# A nanobody interface on a DUF3006 domain-containing protein: a greasy helix beside a charged strand

## The site and its chemistry

The target was a DUF3006 domain-containing protein from Bacillota. The surface in question posed a mixed chemical problem. One part was a helix face rich in aliphatic, methionine and phenylalanine side chains, with charged residues among them. The other was a strand region where acidic and basic residues lay close together. A binder had to cover the greasy surface while satisfying the charges beside it.

The binder was a nanobody, a single antibody domain that makes most of its contacts through three loops, CDR1 to CDR3. Each mutant was built on the working design, meaning the best version so far. Structures and changes in binding alike were computed, not measured. Numbering runs sequentially along each chain.

Target sequence: MKYTIDRFEGKWAVCEGENGKMVNIEKSKLPKSARAGDVIVQENGQFRVNKKETEKRRKEIEELMSEIFEK

Starting nanobody: QVQLVEYGGGSVQAGGYLRLSCVASGSLFESGIVGWYRQAPGKERELVASIFGSWLTRYADSVKGRFTISRDNAKNTVYLQMNSLKPEDTAVYYCAAMPLTSREPSYWGQGTQVTVSS

This is the structural model for those sequences.
């Protein structure tokens, strides 16, 4: 399971799942380094930031936003 | 079904400021791209600013440093703060939303007039 962190609200990270649905994950279950825009992956009951997926997701979104600007 | 309504347009003198609001009737804003467009008389519609989720923003070069797009998820609202307004910013401003599933702007507001006089 992978999620993109959208924002932090109190003790929660509000995250977007693969289907675009929003879920809340406790900040205490995330690495201290996690930031909005990071992709986190749950493996063996733990969450970690996946740097490759984070960069991939950011590039995908930036490409879509760029296409909107050119139209 | 998502409906978008723009608020906050009006007339100001050059150097002034306005804040536009785009209020949505659905939850599309949380996971999609929302953009502000403008169309001046006799010109084509142009994208001014866009935001994805709560964390990724982009701006047209003509407004960088003067305009800021932001969102308030509790109110399902996206804002455009317009500072240091110039007469060339005069236009009808539209908000549009693109769900990631469609990859096209699918929803448009009716527009709000912004007039900047010298």
């Amino acid at each position: 399971m992978k999620y993109t962190i959208d924002r932090f609200e109190g003790k929660w990270a509000v995250c977007e799942g693969e289907n675009g649905k929003m879920v809340n994950i406790e900040k205490s279950k995330l690495p201290k380094s996690a930031r909005a825009g990071d992709v986190i992956v749950q493996e063996n009951g733990q969450f970690r930031v996946n740097k490759k997926e984070t960069e991939k997701r950011r590039k995908e979104i930036e490409e879509l936003m760029s296409e909107i600007f050119e139209k | 079904q998502v409906q978008l309504v723009e608020y906050g347009g009006g007339s100001v003198q050059a150097g002034g400021y306005l804040r536009l609001s785009c209020v949505a009737s659905g939850s599309l804003f949380e996971s999609g791209i929302v953009g502000w467009y403008r169309q001046a008389p006799g010109k084509e519609r142009e994208l001014v600013a866009s935001i994805f989720g709560s964390w990724l923003t982009r701006y047209a070069d003509s407004v960088k440093g003067r305009f800021t797009i932001s969102r308030d998820n509790a109110k399902n609202t996206v804002y455009l703060q317009m500072n240091s307004l110039k007469p060339e910013d005069t236009a009808v401003y539209y908000c549009a939303a693109m769900p990631l599933t469609s990859r096209e702007p699918s929803y448009w507001g009716q527009g709000t007039q912004v007039t900047v006089s010298s």

In the starting model, binder Ile33 (CDR1) and Leu56 (CDR2) lay against the target helix. Binder Ser54 and Trp55 (CDR2) met the strand region around target Asp6, and binder Glu30 (CDR1) formed a salt bridge with target Arg7.

## The helix face: CDR2 and CDR3

One mutant combined three substitutions: tyrosine in place of Leu56 in CDR2, and aspartate in place of Pro99 and leucine in place of Ser106, both in CDR3. Leu56 had lain against target Ile61, Glu62 and Met65, while Pro99 and Ser106 had no lasting contact with the target. The modelled interaction got stronger, and all three substitutions were carried forward. Tyr56 kept its predecessor's contacts and added target Arg58, as its larger aromatic side chain might allow. Neither Asp99 nor Leu106 made a lasting contact of its own, but binder Ile33, Tyr37 and Ser50 all gained contact with target Phe69. Because the changes came together, none can be credited alone.

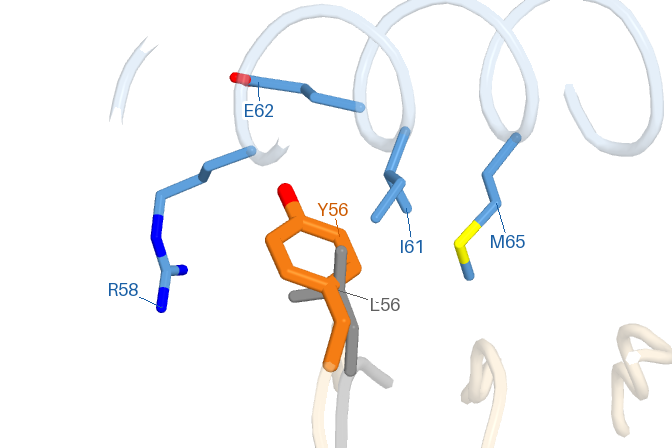
Close-up of tyrosine in place of binder Leu56, with the old side chain in gray, the new one in orange, and target Arg58, Ile61, Glu62 and Met65 in blue. Each close-up shows one of several predicted models, with close polar atoms joined by dashes; the description keeps to bonds found in a majority of the models.

## The strand region around Asp6

The next mutant placed leucine at Phe52 and arginine at Ser54, both in CDR2, and histidine at Leu100 in CDR3. Phe52 had covered target Ile61 and Met65. Ser54 had hydrogen-bonded to target Asp6 through both its backbone and its side chain, and had also touched target Arg7. Leu100 had only grazed target Leu64. The combination was expected to hurt binding badly, and the working design stayed as it was. The model gave no reliable placement for the mutant, so there were no new contacts to interpret and no way to divide the blame.

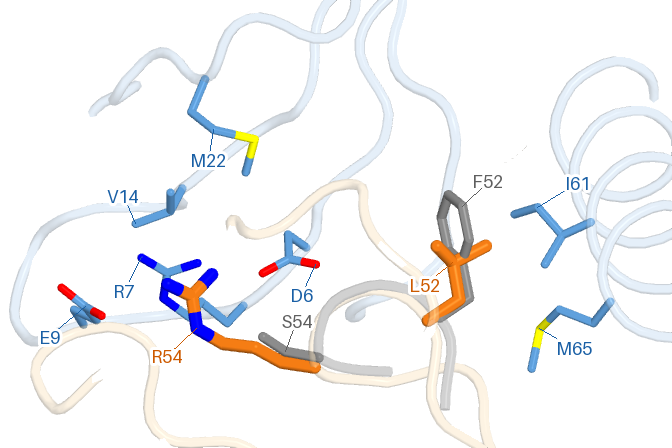
Close-up of arginine in place of binder Ser54 and leucine in place of binder Phe52, laid onto the earlier design's pose, with target Asp6, Arg7, Glu9, Val14, Met22, Ile61 and Met65.

Glutamine in place of Ser54 then tested that position alone, against the same pair of hydrogen bonds to target Asp6. The modelled interaction became much weaker, and serine was kept. Gln54 retained the backbone hydrogen bond and still lay against target Asp6 and Arg7, but the side-chain hydrogen bond was gone. Binder Asn73 also lost its contact with target Arg7. The likely reason is that the longer side chain did not replace serine's compact hydrogen bond to Asp6.

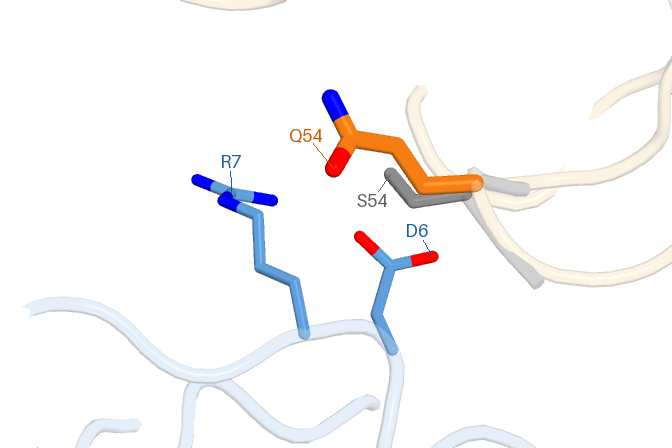
Close-up of glutamine in place of binder Ser54, with target Asp6 and Arg7.

## The helix face: positions 56 and 33

Aspartate in place of Tyr56 put a short, charged side chain where the tyrosine had rested on target Arg58, Ile61, Glu62 and Met65. Binding was predicted to weaken, and Tyr56 remained. Asp56 made only slight contact with target Ile61. Nearby, binder Arg58 lost a hydrogen bond to target Ser66 and a salt bridge with target Glu70, though it gained contact with target Glu62. Aspartate probably offered too little nonpolar surface to stand in for the aromatic ring.

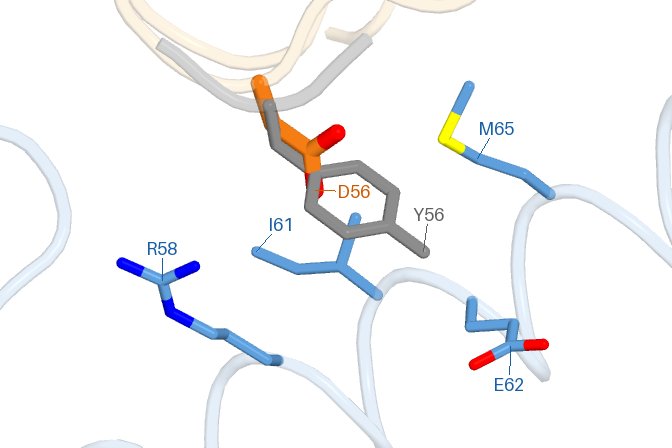
Close-up of aspartate in place of binder Tyr56, with target Arg58, Ile61, Glu62 and Met65.

In CDR1, phenylalanine in place of Ile33 was tried next. The isoleucine had been resting on target Met65 and Phe69. This substitution was expected to help, and it joined the working design. Phe33 reached across target Ile61, Leu64, Met65, Ile68 and Phe69, a wholly nonpolar group. A larger, equally greasy side chain plausibly covered more of that surface, and the gain came despite the loss of a hydrogen bond between binder Arg58 and target Ser66.

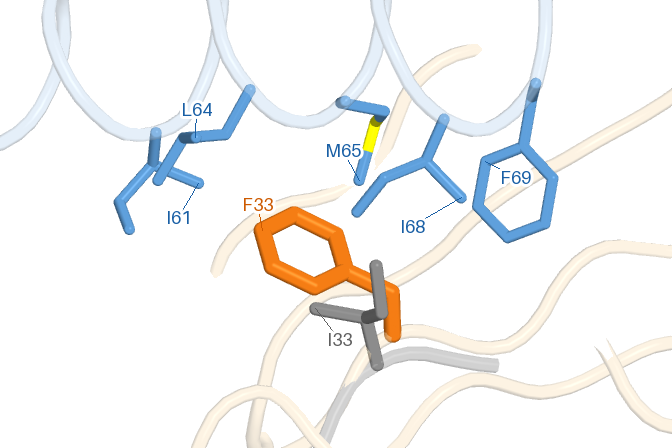
Close-up of phenylalanine in place of binder Ile33, with target Ile61, Leu64, Met65, Ile68 and Phe69.

## The Asp6 contact and the Arg58 salt bridge

Arginine in place of Ser54 was now examined by itself. The serine still made its two hydrogen bonds to target Asp6 and lay against target Arg7. Even as a single change, arginine was expected to be severely damaging, and it was not kept. The model again found no dependable arrangement. Size is a reasonable suspect, since arginine, like glutamine, is far bulkier than serine, but without a pose the contacts cannot confirm it.

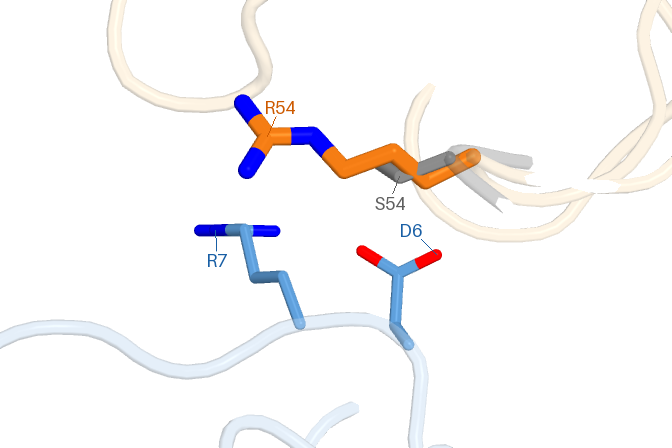
Close-up of arginine in place of binder Ser54, with target Asp6 and Arg7.

Another mutant joined serine in place of Gly53 and aspartate in place of Arg58, both in CDR2, with lysine in place of Leu106 in CDR3. Gly53 had lightly touched target Asp6. Binder Arg58 had held a salt bridge with target Glu62 and covered part of target Met65, and Leu106 had by then settled against target Ile68 and Phe69. The modelled interaction weakened greatly, so all three changes were dropped. Ser53 did gain a hydrogen bond to target Asp6, but Asp58 and Lys106 held no lasting contacts, and the salt bridge between binder Glu30 and target Arg7 disappeared. Reversing the charge opposite target Glu62 probably contributed, though the mutant does not isolate it.

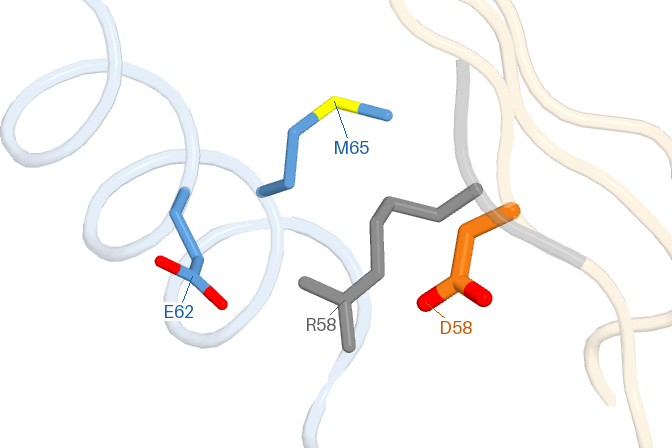
Close-up of aspartate in place of binder Arg58, with target Glu62 and Met65.

## The aromatic side chains at 33 and 55

Tyrosine in place of Phe33 kept the ring and added a hydroxyl group. The phenylalanine had covered target Ile61, Leu64, Met65, Ile68 and Phe69. Much weaker binding was predicted, and Phe33 stayed. Tyr33 touched only target Met65 and Phe69, while binder Arg58 regained its hydrogen bond to target Ser66. The added polar group was probably a poor match for such a nonpolar surface.

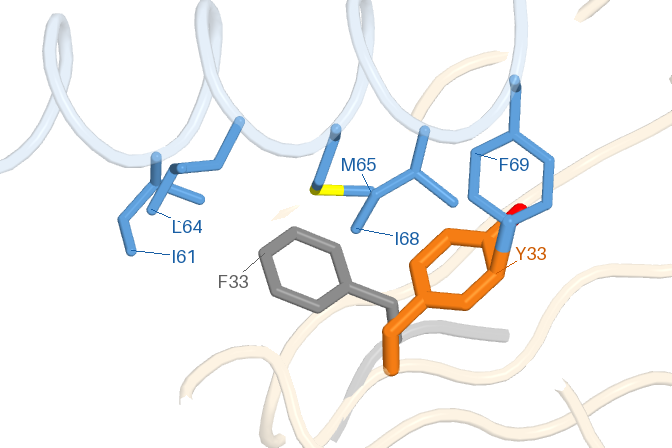
Close-up of tyrosine in place of binder Phe33, with target Ile61, Leu64, Met65, Ile68 and Phe69.

Asparagine in place of Trp55 changed the broadest side chain in CDR2. The tryptophan had spanned target Thr4, Asp6, Ala36, Gly37, Arg58 and Ile61. The modelled interaction suffered a large loss, and the tryptophan was retained. No trustworthy pose emerged, so the new contacts are unknown. Asparagine is much smaller and lacks an aromatic ring, which would make it hard to cover the same area.

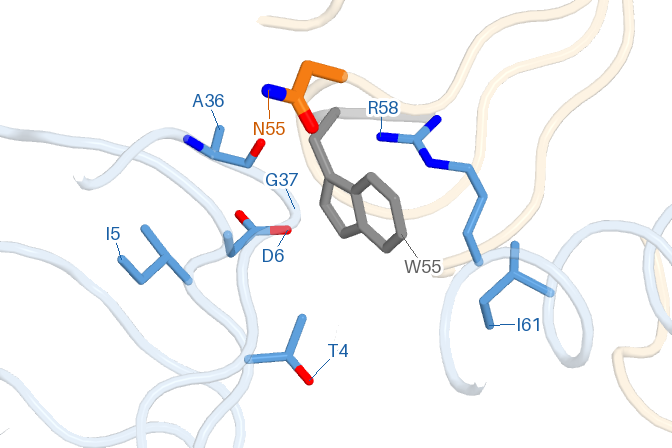
Close-up of asparagine in place of binder Trp55, laid onto the earlier design's pose, with target Thr4, Ile5, Asp6, Ala36, Gly37, Arg58 and Ile61.

## The helix end: positions 106, 98 and 50

Tyrosine in place of Leu106 altered the CDR3 residue that lay against target Ile68 and Phe69. The substitution was expected to hurt, and leucine was kept. Tyr106 held no lasting contact with the target, and binder Phe33 lost its contact with target Ile61. Binder Arg58 gained a hydrogen bond to target Ser66, evidently without compensating. The bulkier, more polar side chain may simply have suited this spot less well than leucine.

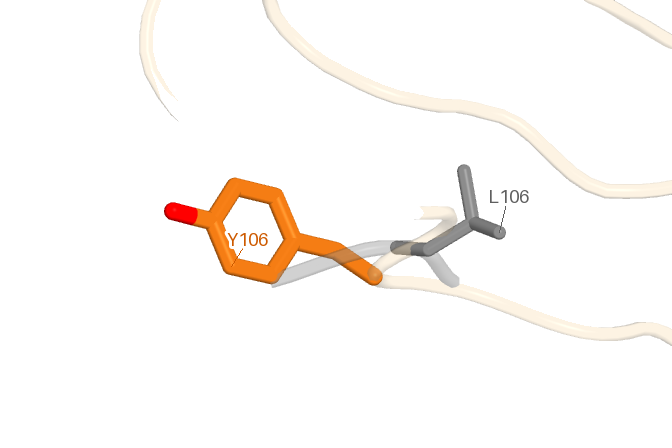
Close-up of tyrosine in place of binder Leu106, with the old binder laid onto the new pose and no target residue close enough to be drawn.

A further mutant combined arginine in place of Ser50 in CDR2 with leucine in place of Met98 and proline in place of Leu106 in CDR3. Ser50 had touched target Met65 and Phe69, Met98 had touched target Ile68, and Leu106 had covered target Ile68 and Phe69. Binding was predicted to become far weaker, and the working design was unchanged. Leu98 and Pro106 both rested on target Ile68 and Phe69. Arg50 kept contact with target Met65 and hydrogen-bonded to the backbone of target Lys71, yet binder Phe33 lost target Leu64 and Ile68. A large charged residue at position 50 may have disturbed the nonpolar packing, but the three changes were not separated.

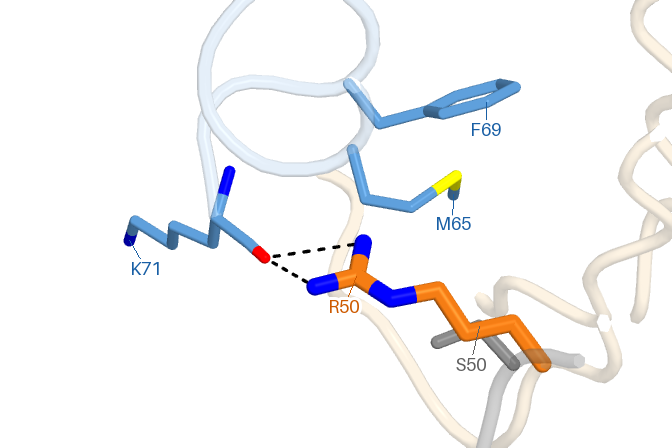
Close-up of arginine in place of binder Ser50, with target Met65, Phe69 and Lys71.

## CDR1 and CDR2 across both surfaces

Isoleucine in place of Phe33, leucine in place of Gly53 and glycine in place of Tyr56 were tried together. Phe33 had spread over the nonpolar helix face, Gly53 had grazed target Asp6, and Tyr56 had covered target Arg58, Ile61, Glu62 and Met65. The model predicted weaker binding, and none of the three was adopted. Ile33 kept target Met65, Ile68 and Phe69, Leu53 lightly met target Asp6 and Glu16, and Gly56 hardly reached target Met65. Binder Glu30 also lost its salt bridge with target Arg7. Less side-chain surface at 33 and 56 is a likely factor.

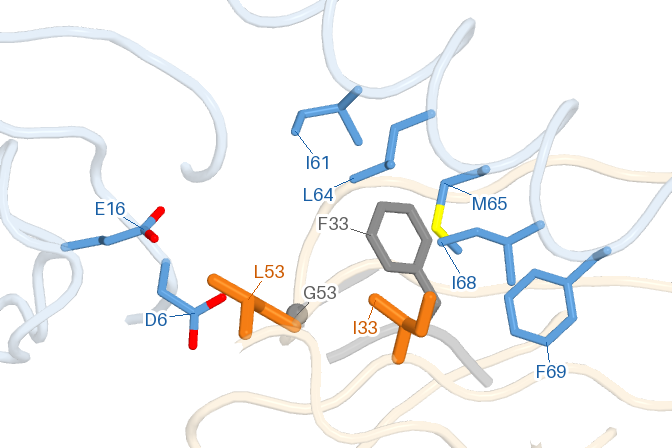
Close-up of isoleucine in place of binder Phe33 and leucine in place of binder Gly53, with target Asp6, Glu16, Ile61, Leu64, Met65, Ile68 and Phe69.

Isoleucine in place of Ser54 put a purely nonpolar side chain beside target Asp6, where serine had made its two hydrogen bonds. A severe loss of binding was expected, and serine remained. The model offered no reliable pose. Isoleucine's side chain cannot form a hydrogen bond, so it could not replace serine's link to Asp6.

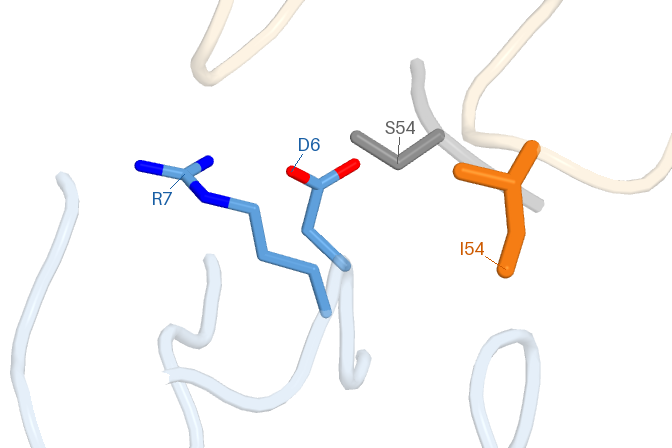
Close-up of isoleucine in place of binder Ser54, with target Asp6 and Arg7.

Another combination placed glutamine at Gly35 in CDR1, and isoleucine at Phe52 and arginine at Tyr56 in CDR2. Gly35 had brushed target Phe69, Phe52 had lain on target Ile61, and Tyr56 had its usual four neighbors. The modelled interaction was much weaker, and the mutant was set aside. With no dependable pose, the contacts cannot show which change mattered most.

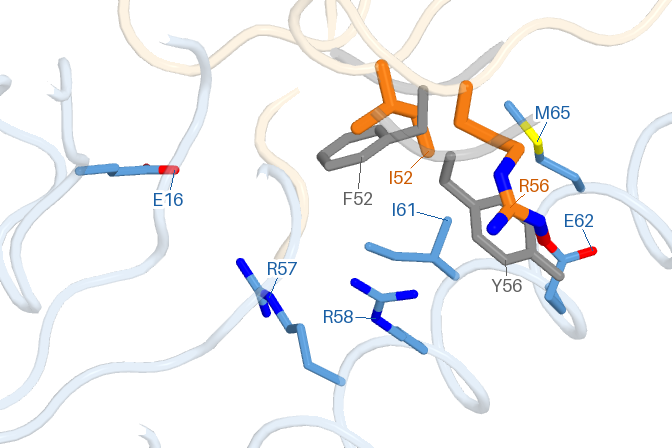
Close-up of arginine in place of binder Tyr56 and isoleucine in place of binder Phe52, with target Glu16, Arg57, Arg58, Ile61, Glu62 and Met65.

## Positions 96 and 55

Isoleucine in place of Ala96 enlarged a CDR3 side chain that had only skimmed target Phe69. It was expected to hurt, and alanine was kept. Ile96 made fuller contact with target Phe69, and binder Arg58 gained a hydrogen bond to target Ser66. These contacts do not explain the weaker prediction.

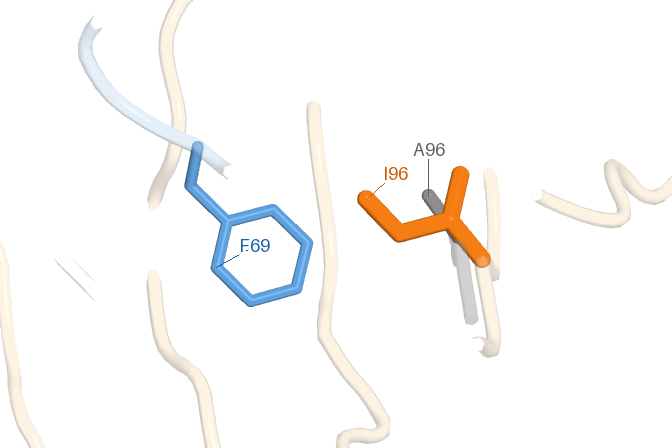
Close-up of isoleucine in place of binder Ala96, with target Phe69.

Glutamate in place of Trp55 offered a negative charge near target Arg58, in place of the tryptophan's wide coverage from target Thr4 to Ile61. Weaker binding was predicted, and Trp55 stayed. Glu55 met target Arg58 only marginally, and the whole pose shifted. Binder Phe29 gained target Arg7 and Glu9, but binder Glu30 lost its salt bridge with Arg7. One favorable charge probably could not make up for the lost aromatic surface.

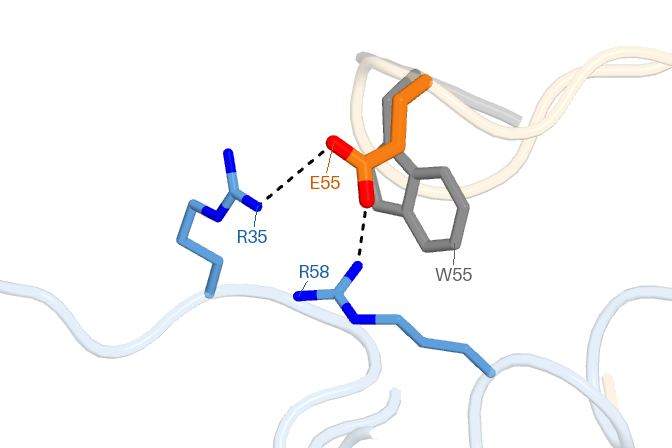
Close-up of glutamate in place of binder Trp55, with the old binder laid onto the new pose and target Arg35 and Arg58.

## The final design and what the target favors

The best design carried phenylalanine at 33, tyrosine at 56, aspartate at 99 and leucine at 106. Its modelled interaction was far stronger than the starting nanobody's, with moderate confidence in the predicted interface.

Final nanobody: QVQLVEYGGGSVQAGGYLRLSCVASGSLFESGFVGWYRQAPGKERELVASIFGSWYTRYADSVKGRFTISRDNAKNTVYLQMNSLKPEDTAVYYCAAMDLTSREPLYWGQGTQVTVSS

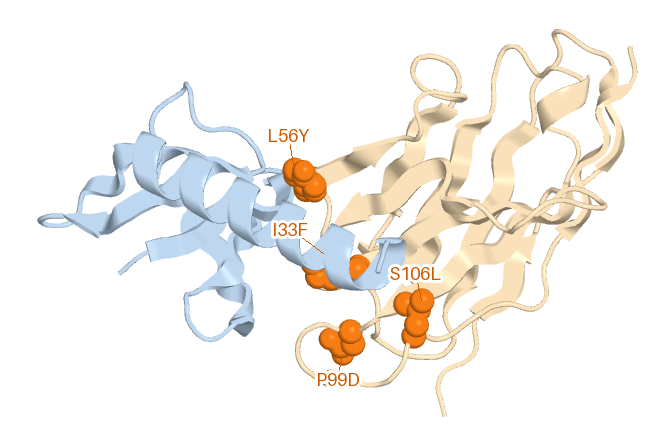
The whole final complex, with the target in pale blue, the binder in pale orange, and the side chains that differ from the start as orange spheres.

The predictions favored a binder that matched each half of the site in kind. On the helix face, position 33 called for a large, purely nonpolar side chain: phenylalanine was preferred to isoleucine and to tyrosine. Position 56 favored tyrosine over aspartate; glycine and arginine there were tested only in losing combinations. Leucine suited position 106 better than tyrosine, while lysine and proline were never tried there alone.

Beside the strand, position 54 called for serine, small and able to hydrogen-bond to target Asp6. Glutamine, arginine and isoleucine were each predicted to be much worse. Position 55 needed the broad aromatic surface of tryptophan, which neither asparagine nor glutamate replaced.

Other lessons are less certain. Binder Arg58 matched the charge of target Glu62, and binder Glu30 that of target Arg7, so keeping both is sensible, though neither was tested alone. Arginine at position 50 and changes to Phe52 appeared only in losing groups. Ala96 was best left small, for reasons the contacts did not reveal. Asp99 touched nothing lastingly, and its own contribution remains unknown. The predictions advise against polar groups at position 33, bulk at position 54 and the loss of aromatic surface at positions 55 and 56.